# Side-chain substitutions in a minibinder against flagellar protein FliL

The chosen site on FliL from Nitrospirota posed a mixed chemical problem. Flexible loops with exposed backbone and hydrophobic side chains lay beside charged groups of both signs, so a binder had to cover nonpolar surface without leaving buried polar atoms unpaired. All structures and binding effects described here were computational predictions, with no experimental measurements behind them.

Target sequence: MKIFFKRTGGLAAISLSVTLDTDALPAEDSRRLQNLINAVSFFNQPDSLRSAKPGADLFHYEIKAEVEGRIKTIEIDESVVPDIFRPLLDHLIELARVKKK

Starting binder, a helical protein of 94 residues: NEEEEKQEKEVIKQDKEEEKKEKKGTEEGRRLRRRRLLGKTKRLFSEMVDIKLLGDEELLKRFKKFAGRILKRYFGNDPELGREVIREAWREVQ

The two are predicted to dock like this:
């Protein structure tokens, strides 16, 4: 499974991104990411979850996943992030911070 | 500067608009306010961590002052809520 994640926006407009290949990760980390992707039913979600009113302090998220040739990109505005997405987003943010170092 | 003051005013204006939509004086209204402020505080801390990772000390100092003023606005009348939300937000951003 290949994952691209990007967070943009916010008050400081600082972009975070990470590209991951679960085949290149330790088995525990790979399993955790697979579980998080499955928990949101990623491939059954809308492509875009957007707010009609962008907020002054809001982030924007982009998640692209590729599994066995299936490719899907989901874009999510902070104000309409479903609760089920929160664990996945928090983990991807953490990984993006480590890679930037 | 004028851009930073304008941004702060927009953040406060948006918070006031969102606060009007909460059911004040109800259990649900108190829960919605806490959840909303938790989200806002997590975003502030997330940006602060990102700035710290860039190593730009001047930007970090300016952002800390901005965040301090925003948090004082959010929790000035309810310090107990502020302590709870700030602790939880920082734990979740780590």
């Amino acid at each position: 499974m290949k994952i691209f994640f990007k967070r943009t926006g916010g008050l400081a407009a600082i972009s975070l991104s990470v590209t991951l290949d679960t085949d290149a990760l330790p088995a525990e980390d790979s399993r955790r990411l697979q579980n998080l992707i499955n928990a949101v039913s990623f491939f059954n979600q809308p492509d875009s979850l957007r707010s009609a009113k962008p907020g002054a302090d809001l982030f924007h998220y982009e998640i692209k996943a590729e599994v066995e040739g299936r490719i899907k990109t989901i874009e999510i505005d902070e104000s309409v992030v479903p609760d089920i997405f929160r664990p996945l987003l928090d983990h991807l943010i953490e990984l993006a911070r480590v890679k930037k170092k | 500067n004028e851009e930073e003051e304008k941004q702060e005013k927009e953040v406060i204006k948006q918070d006031k608009e969102e606060e009007k939509k909460e059911k004040k004086g109800t259990e649900e209204g108190r829960r919605l306010r806490r959840r909303r402020l938790l989200g806002k505080t997590k975003r502030l801390f997330s940006e602060m961590v990102d700035i710290k990772l860039l190593g730009d000390e001047e930007l970090l100092k300016r952002f800390k002052k901005f965040a301090g003023r925003i948090l004082k606005r959010y929790f000035g009348n309810d310090p107990e809520l502020g302590r709870e939300v700030i602790r939880e937000a920082w734990r979740e951003v780590q």

Substitutions always refer to the binder. Each mutant was built on, and compared with, the current lead, initially the starting design.

## 1. R35E+K40R+V49K

R35E+K40R+V49K ranked far below the starting design. All three sites lay in binder helix 2. Arg40 preserved the salt bridge from Lys40 to target Asp57, but Glu35 gave up the bridge from Arg35 to target Asp83. Lys49 lost the contact that Val49 had made with target Arg97. Repulsion between lysine and arginine may have contributed, although no substitution was tested alone.

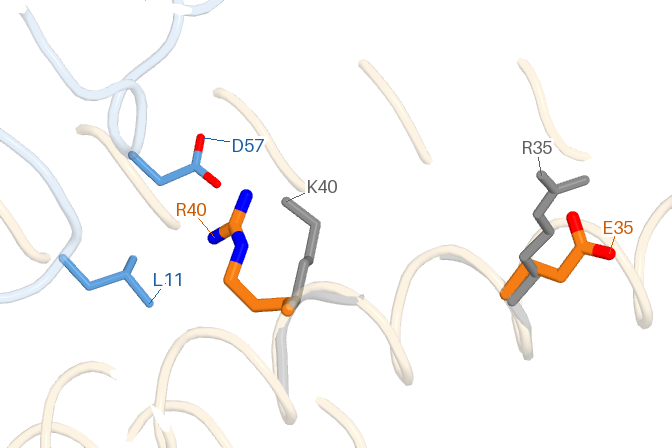
K40R and R35E with target Leu11 and Asp57, the old binder overlaid on the new pose (old side chains gray, new orange, target blue). Throughout, dashed lines are the polar contacts of just the one model drawn; some don't hold up in repeat predictions, and the text doesn't count them.

## 2. K24E+R35E+L54E

With K24E+R35E+L54E, predicted affinity rose. In helix 2, Glu54 exchanged leucine's hydrophobic contact with target Ile14 for a salt bridge to target Lys100, a plausible source of the gain. Loop position 24 had no steady target contact before or after, and Glu35 again forfeited the bridge to target Asp83, which thus appeared dispensable. This mutant became the current lead.

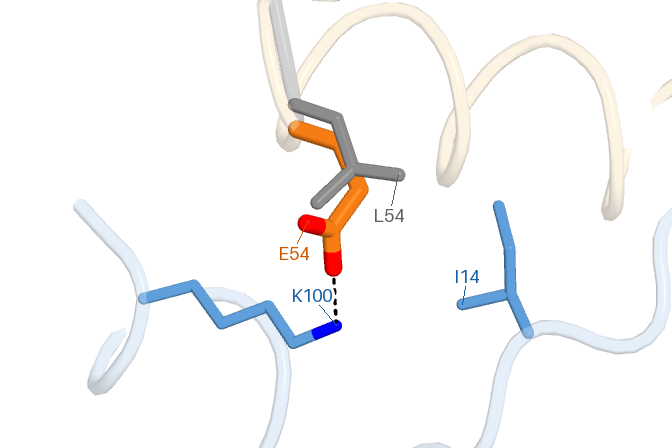
L54E with target Ile14 and Lys100.

## 3. R43F+L44R+E47A

R43F+L44R+E47A was predicted to weaken binding greatly, and no reliable binding mode emerged. In the lead's helix 2, Arg43 had paired with target Asp57 and rested against Leu58, Phe59 and Glu78. Binder Glu47 had hydrogen-bonded to the backbone of target Leu11 and Ala12, while binder Leu44 only grazed Leu11. Phenylalanine could not replace arginine's polar interactions, a possible explanation.

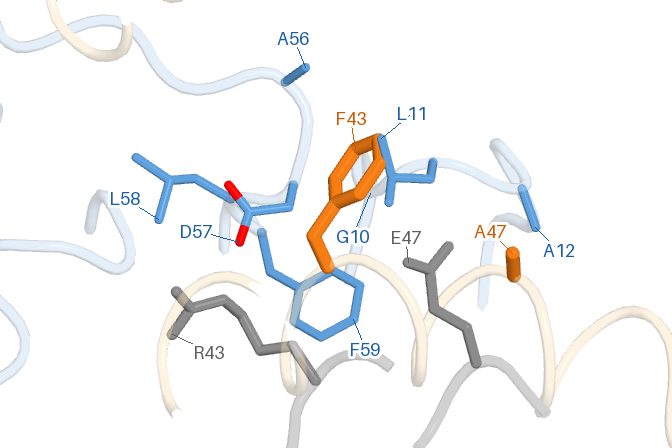
R43F and E47A overlaid on the earlier pose, with target Leu11, Ala12, Asp57, Leu58 and Phe59.

## 4. L53D+V93D

The L53D+V93D mutant ranked lower. Leu53 in helix 2 had lain against target Arg97 and Lys101, which Asp53 scarcely reached. Position 93 in helix 4 stayed marginal to target Arg97. Neither aspartate formed a salt bridge, suggesting that these long basic side chains served better here as a packing surface.

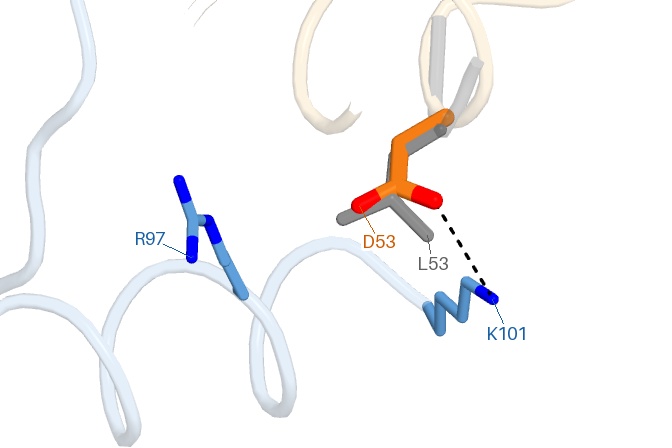
L53D with target Arg97 and Lys101.

## 5. E47T+F66R

E47T+F66R was predicted to strengthen binding. Thr47 gave up glutamate's hydrogen bonds to the target loop and only brushed target Ala12 and Phe59. In helix 3, Arg66 retained phenylalanine's contact with target Leu11 and added a hydrogen bond to its backbone. Removing a charge from hydrophobic surroundings while supplying a donor elsewhere may have helped. Both substitutions were carried forward.

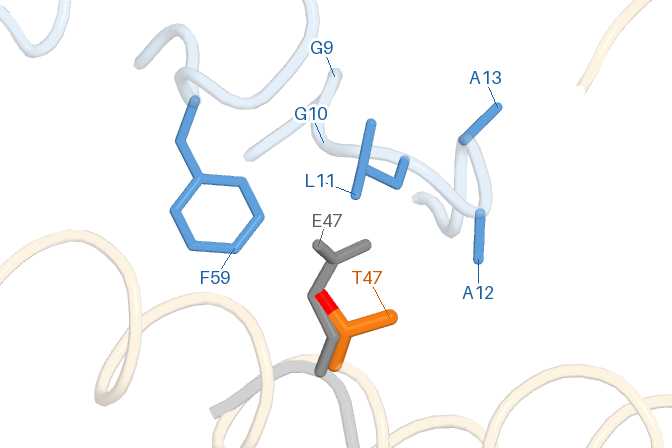
E47T with target Gly10, Leu11, Ala12 and Phe59.

## 6. K21E+K40R+T47V

K21E+K40R+T47V ranked higher and became the current lead. Valine resembles threonine in shape but has a methyl in place of the hydroxyl, and binder Val47 now settled against target Phe59. That nonpolar match may have helped, though its share was not isolated. Arg40 maintained the salt bridge to target Asp57, and position 21 in helix 1 remained without steady target contact.

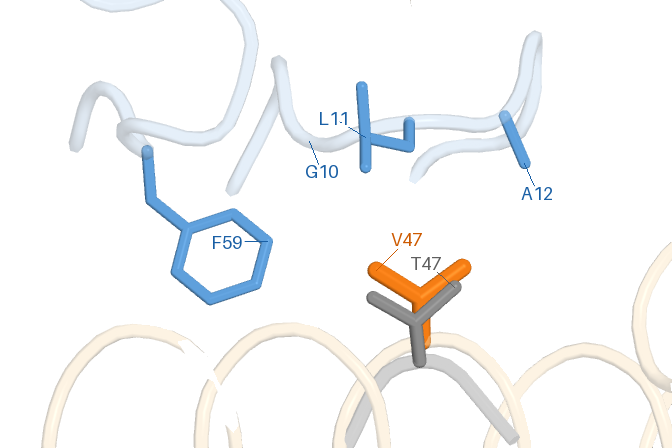
T47V with target Leu11, Ala12 and Phe59.

## 7. S46E+R66F

Predicted affinity fell sharply with S46E+R66F. In helix 2, Glu46 turned serine's hydrogen bonds with target Arg7 and Arg97 into salt bridges. Phe66 touched target Leu11 but could not hydrogen-bond to its backbone, and binder Asp50 lost contact with target Leu16. The lost hydrogen bond, or the cost of fitting a larger charged group beside target Phe59, may have outweighed the new bridges.

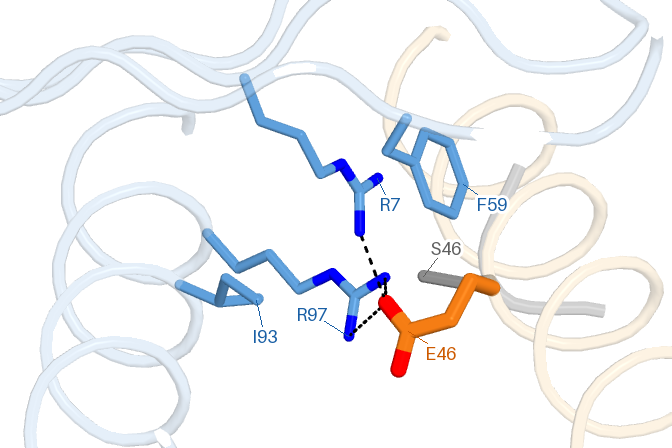
S46E with target Arg7, Phe59, Ile93 and Arg97.

## 8. L44Y+L53F

L44Y+L53F ranked much lower. Where binder Leu44 had hardly met target Leu11, tyrosine contacted it and hydrogen-bonded to target Asp57. Phe53 lay against target Arg97, as leucine had. Binder Arg43 shifted its contacts with Asp57, but the contacts did not explain so large a decline.

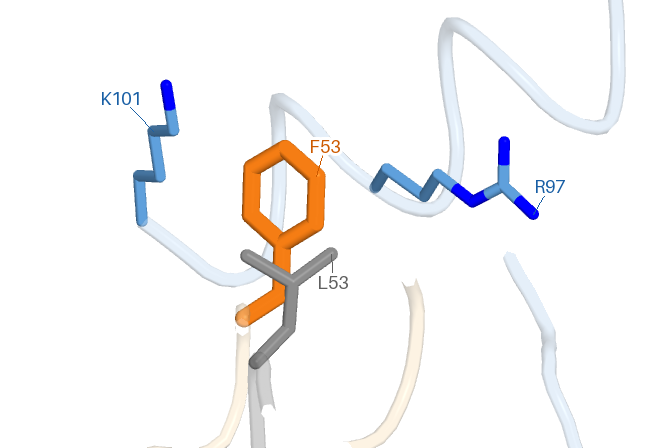
L53F with target Arg97 and Lys101.

## 9. L44H+L53I+E54N

For L44H+L53I+E54N, predicted affinity fell. His44 gained contact with target Asp57, and Ile53 kept leucine's contact with target Arg97. Neutral Asn54 lost glutamate's salt bridge and only skimmed target Ile14 and Lys100, consistent with a useful charge pair at this position.

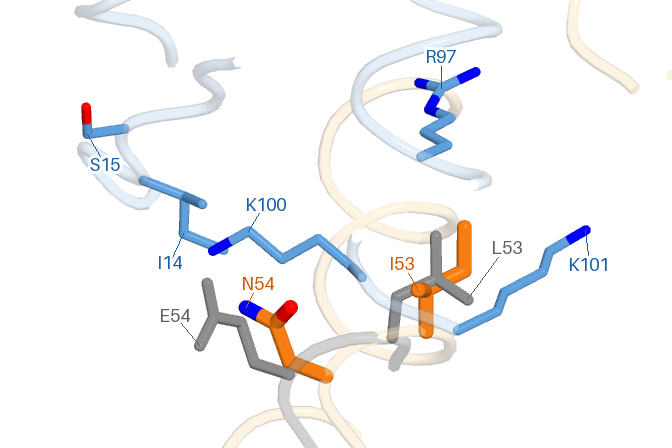
L53I and E54N with target Ile14, Arg97, Lys100 and Lys101.

## 10. L44N+I70V

L44N+I70V was predicted to weaken binding substantially. Asn44 remained at the fringe of target Leu11, while shortening Ile70 in helix 3 removed a faint contact with the same residue. Binder Val11 also lost touch with it. These small changes hardly accounted for the outcome, though Leu44 and Ile70 may have supported the binder's own helix packing.

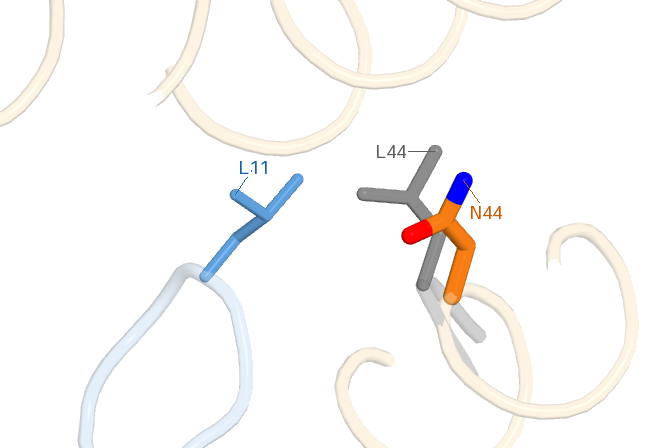
L44N with target Leu11.

## 11. Q7I+L59W

Q7I+L59W ranked about level with the current lead, which was retained. Ile7 in helix 1 and Trp59 in helix 3 turned glancing contacts into firmer ones, the former with target Leu11 and Ala56, the latter with target Ile14. Binder Arg66 meanwhile lost its hydrogen bond to the target backbone, possibly offsetting the added hydrophobic contact.

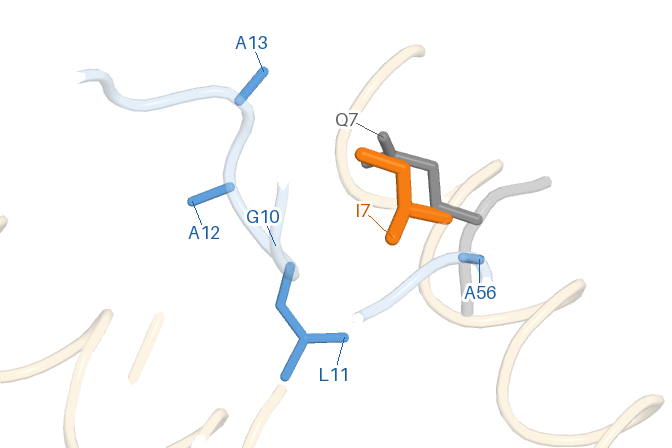
Q7I with target Gly10, Leu11, Ala12 and Ala56.

## 12. R40F+S46D+V47W

R40F+S46D+V47W ranked far lower and could not be placed on the target with confidence. Phe40 removed the charge that had paired with target Asp57. Asp46 replaced the hydroxyl serving target Arg7 and Arg97, and tryptophan was probably too bulky for valine's place against target Phe59. Any of these could have disrupted the interface.

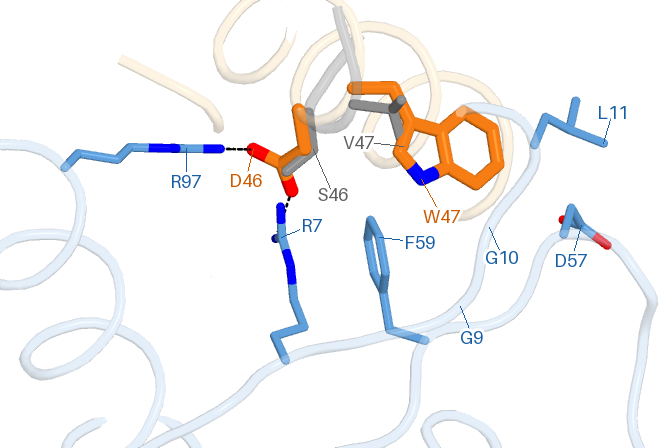
V47W and S46D with target Arg7, Leu11, Asp57, Phe59 and Arg97.

## 13. E10D+V49I+F63P

A large fall in predicted affinity followed E10D+V49I+F63P. In helix 1, the shorter Asp10 largely withdrew from target Ala56, whereas Ile49 kept valine's contact with target Arg97. Pro63 lost the aromatic ring's contacts with target Leu11 and Ala12. Proline also lacks a backbone NH and may have distorted helix 3.

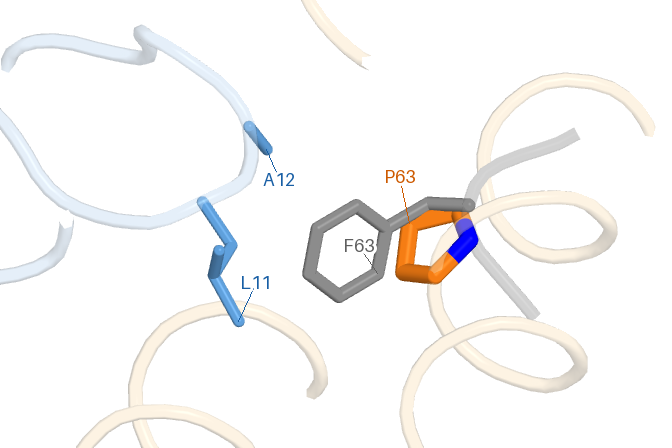
F63P with target Leu11 and Ala12.

## 14. S46G+D50E+F63L

S46G+D50E+F63L was predicted to weaken binding markedly. Gly46 lost serine's hydrogen bonds to target Arg7 and Arg97 and its contact with Phe59. The longer Glu50 still bridged both arginines but left target Leu16, and Leu63 shifted from target Leu11 toward Ile14. Binder Val49 and Leu53 both lost contact with target Arg97, suggesting that helix 2 sat less snugly.

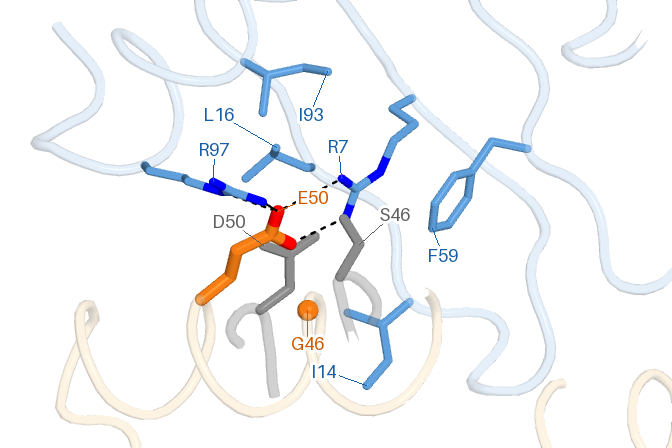
D50E and S46G with target Arg7, Leu16, Phe59 and Arg97.

## 15. E18D+F63L+R66S

E18D+F63L+R66S ranked below the current lead. In helix 1, Asp18 formed a salt bridge with target Lys53, which glutamate had simply rested against. However, Leu63 retained only a slight contact with target Leu11, and Ser66 no longer reached its backbone. The looser hold on this loop probably outweighed the new charge pair.

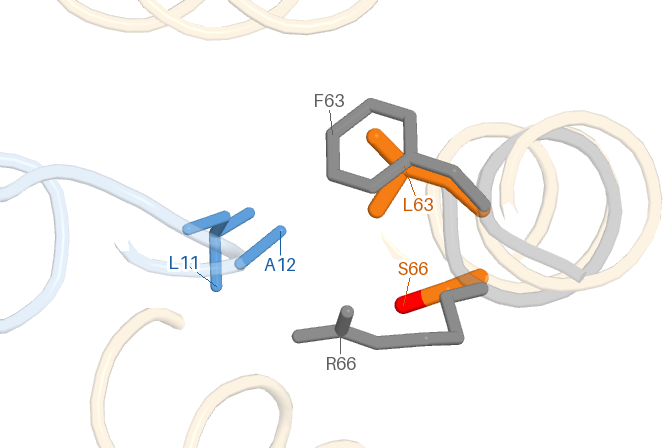
F63L and R66S with target Leu11 and Ala12.

## 16. V11I+S46G

Predicted affinity declined with V11I+S46G. In helix 1, Ile11 kept valine's contact with target Leu11 but not with Asp57, and nearby binder Gln14 lost its hold on target Gly55 and Ala56. Gly46 preserved only the backbone hydrogen bond to target Arg97, again suggesting that serine's side chain mattered.

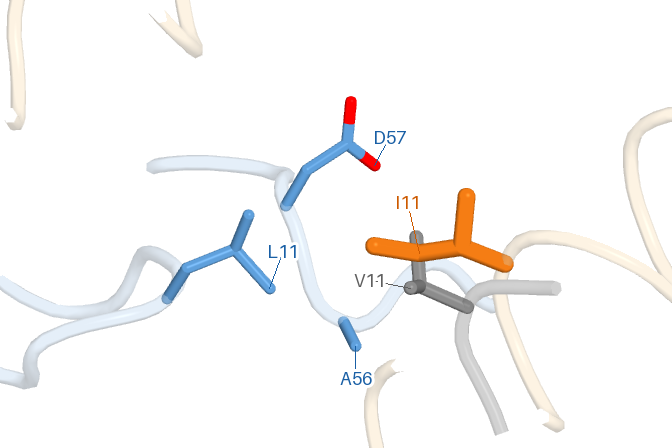
V11I with target Leu11, Ala56 and Asp57.

## 17. Q14Y+E18R+L53F

The Q14Y+E18R+L53F mutant ranked much lower. Tyr14 lay over target Pro54 and Gly55 but lost glutamine's hydrogen bond to the Ala56 backbone. Arg18 brought positive charge close to target Lys53, a likely penalty even though binder Glu21 now paired with that lysine. Phe53 preserved contact with target Arg97, but its own effect remained unresolved.

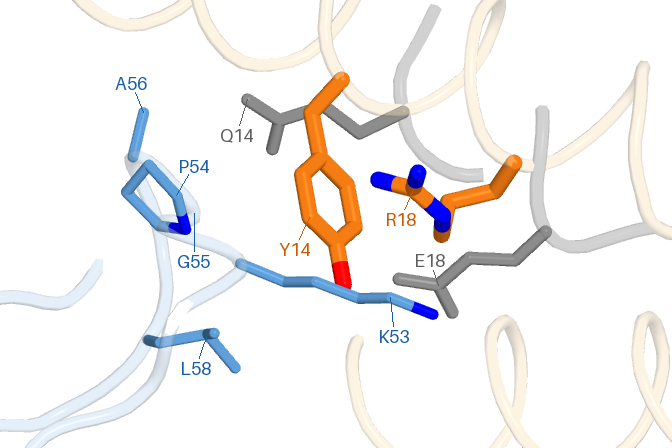
Q14Y and E18R with target Lys53, Pro54, Gly55 and Ala56.

## 18. S46D+V47Y+D50L

S46D+V47Y+D50L ranked far lower, leaving the binding mode uncertain. Leu50 could not reproduce aspartate's salt bridges to target Arg7 and Arg97, and Asp46 displaced the serine that had hydrogen-bonded to both. Tyr47, like tryptophan before it, may have crowded the space beside target Phe59.

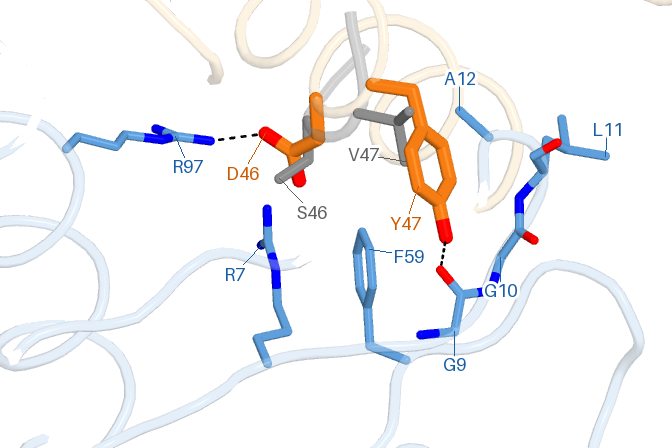
V47Y and S46D with target Arg7, Leu11, Phe59 and Arg97.

## 19. E18D+R66K

E18D+R66K was predicted to weaken binding. Lys66 kept arginine's hydrogen bond to the backbone of target Leu11. Asp18 this time made no steady contact with target Lys53, and binder Gln14 slipped from target Gly55. Glutamate's reach or arginine's broader hydrogen-bonding group may have mattered, but the two were not separated.

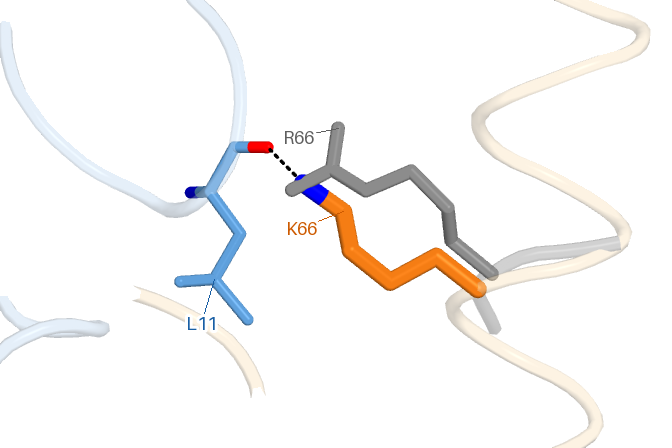
R66K with target Leu11.

## The resulting design

Mutant 6 was the best design overall, ranking far above the start with a confidently predicted interface. It carried K21E+K24E+R35E+K40R+E47V+L54E+F66R.

Final sequence: NEEEEKQEKEVIKQDKEEEKEEKEGTEEGRRLRRERLLGRTKRLFSVMVDIKLEGDEELLKRFKKRAGRILKRYFGNDPELGREVIREAWREVQ

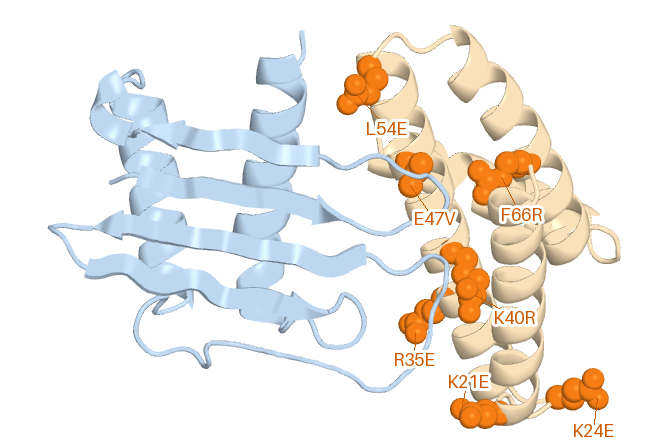
The final complex, with the target pale blue, the binder pale orange and side chains differing from the start as orange spheres.

## What this target asked of a binder

The predictions favored binder helix 2 as the center of the interface. Arg40 and Arg43 supplied positive charge for target Asp57, while a small Ser46 and an acidic Asp50 engaged target Arg7 and Arg97. Glu54 paired with target Lys100. Compact hydrophobic residues filled the remaining space: Val47 against target Phe59, Ile51 against target Ile14, and Val49 and Leu53 along target Arg97.

The target loops favored nonpolar cover together with hydrogen-bond donors for their backbone. From helix 3, Phe63 covered target Leu11 and Ala12, and Arg66 bonded to the Leu11 backbone. From helix 1, Val11 touched target Leu11 and Asp57, Gln14 bonded to the backbone of target Ala56, and Glu10 and Glu18 lay against target Ala56 and Lys53, respectively.

The predictions disfavored mutants with glycine or acids at binder position 46, large aromatics at 47, aspartate or phenylalanine at 53, proline or leucine at 63, positive charge at 18 or 49, or replacements for Leu44. Because substitutions were always combined, these preferences remained inferences. Extra salt bridges or hydrophobic contacts did not by themselves raise predicted affinity, and the favored side chains were those that left neighboring interactions largely intact.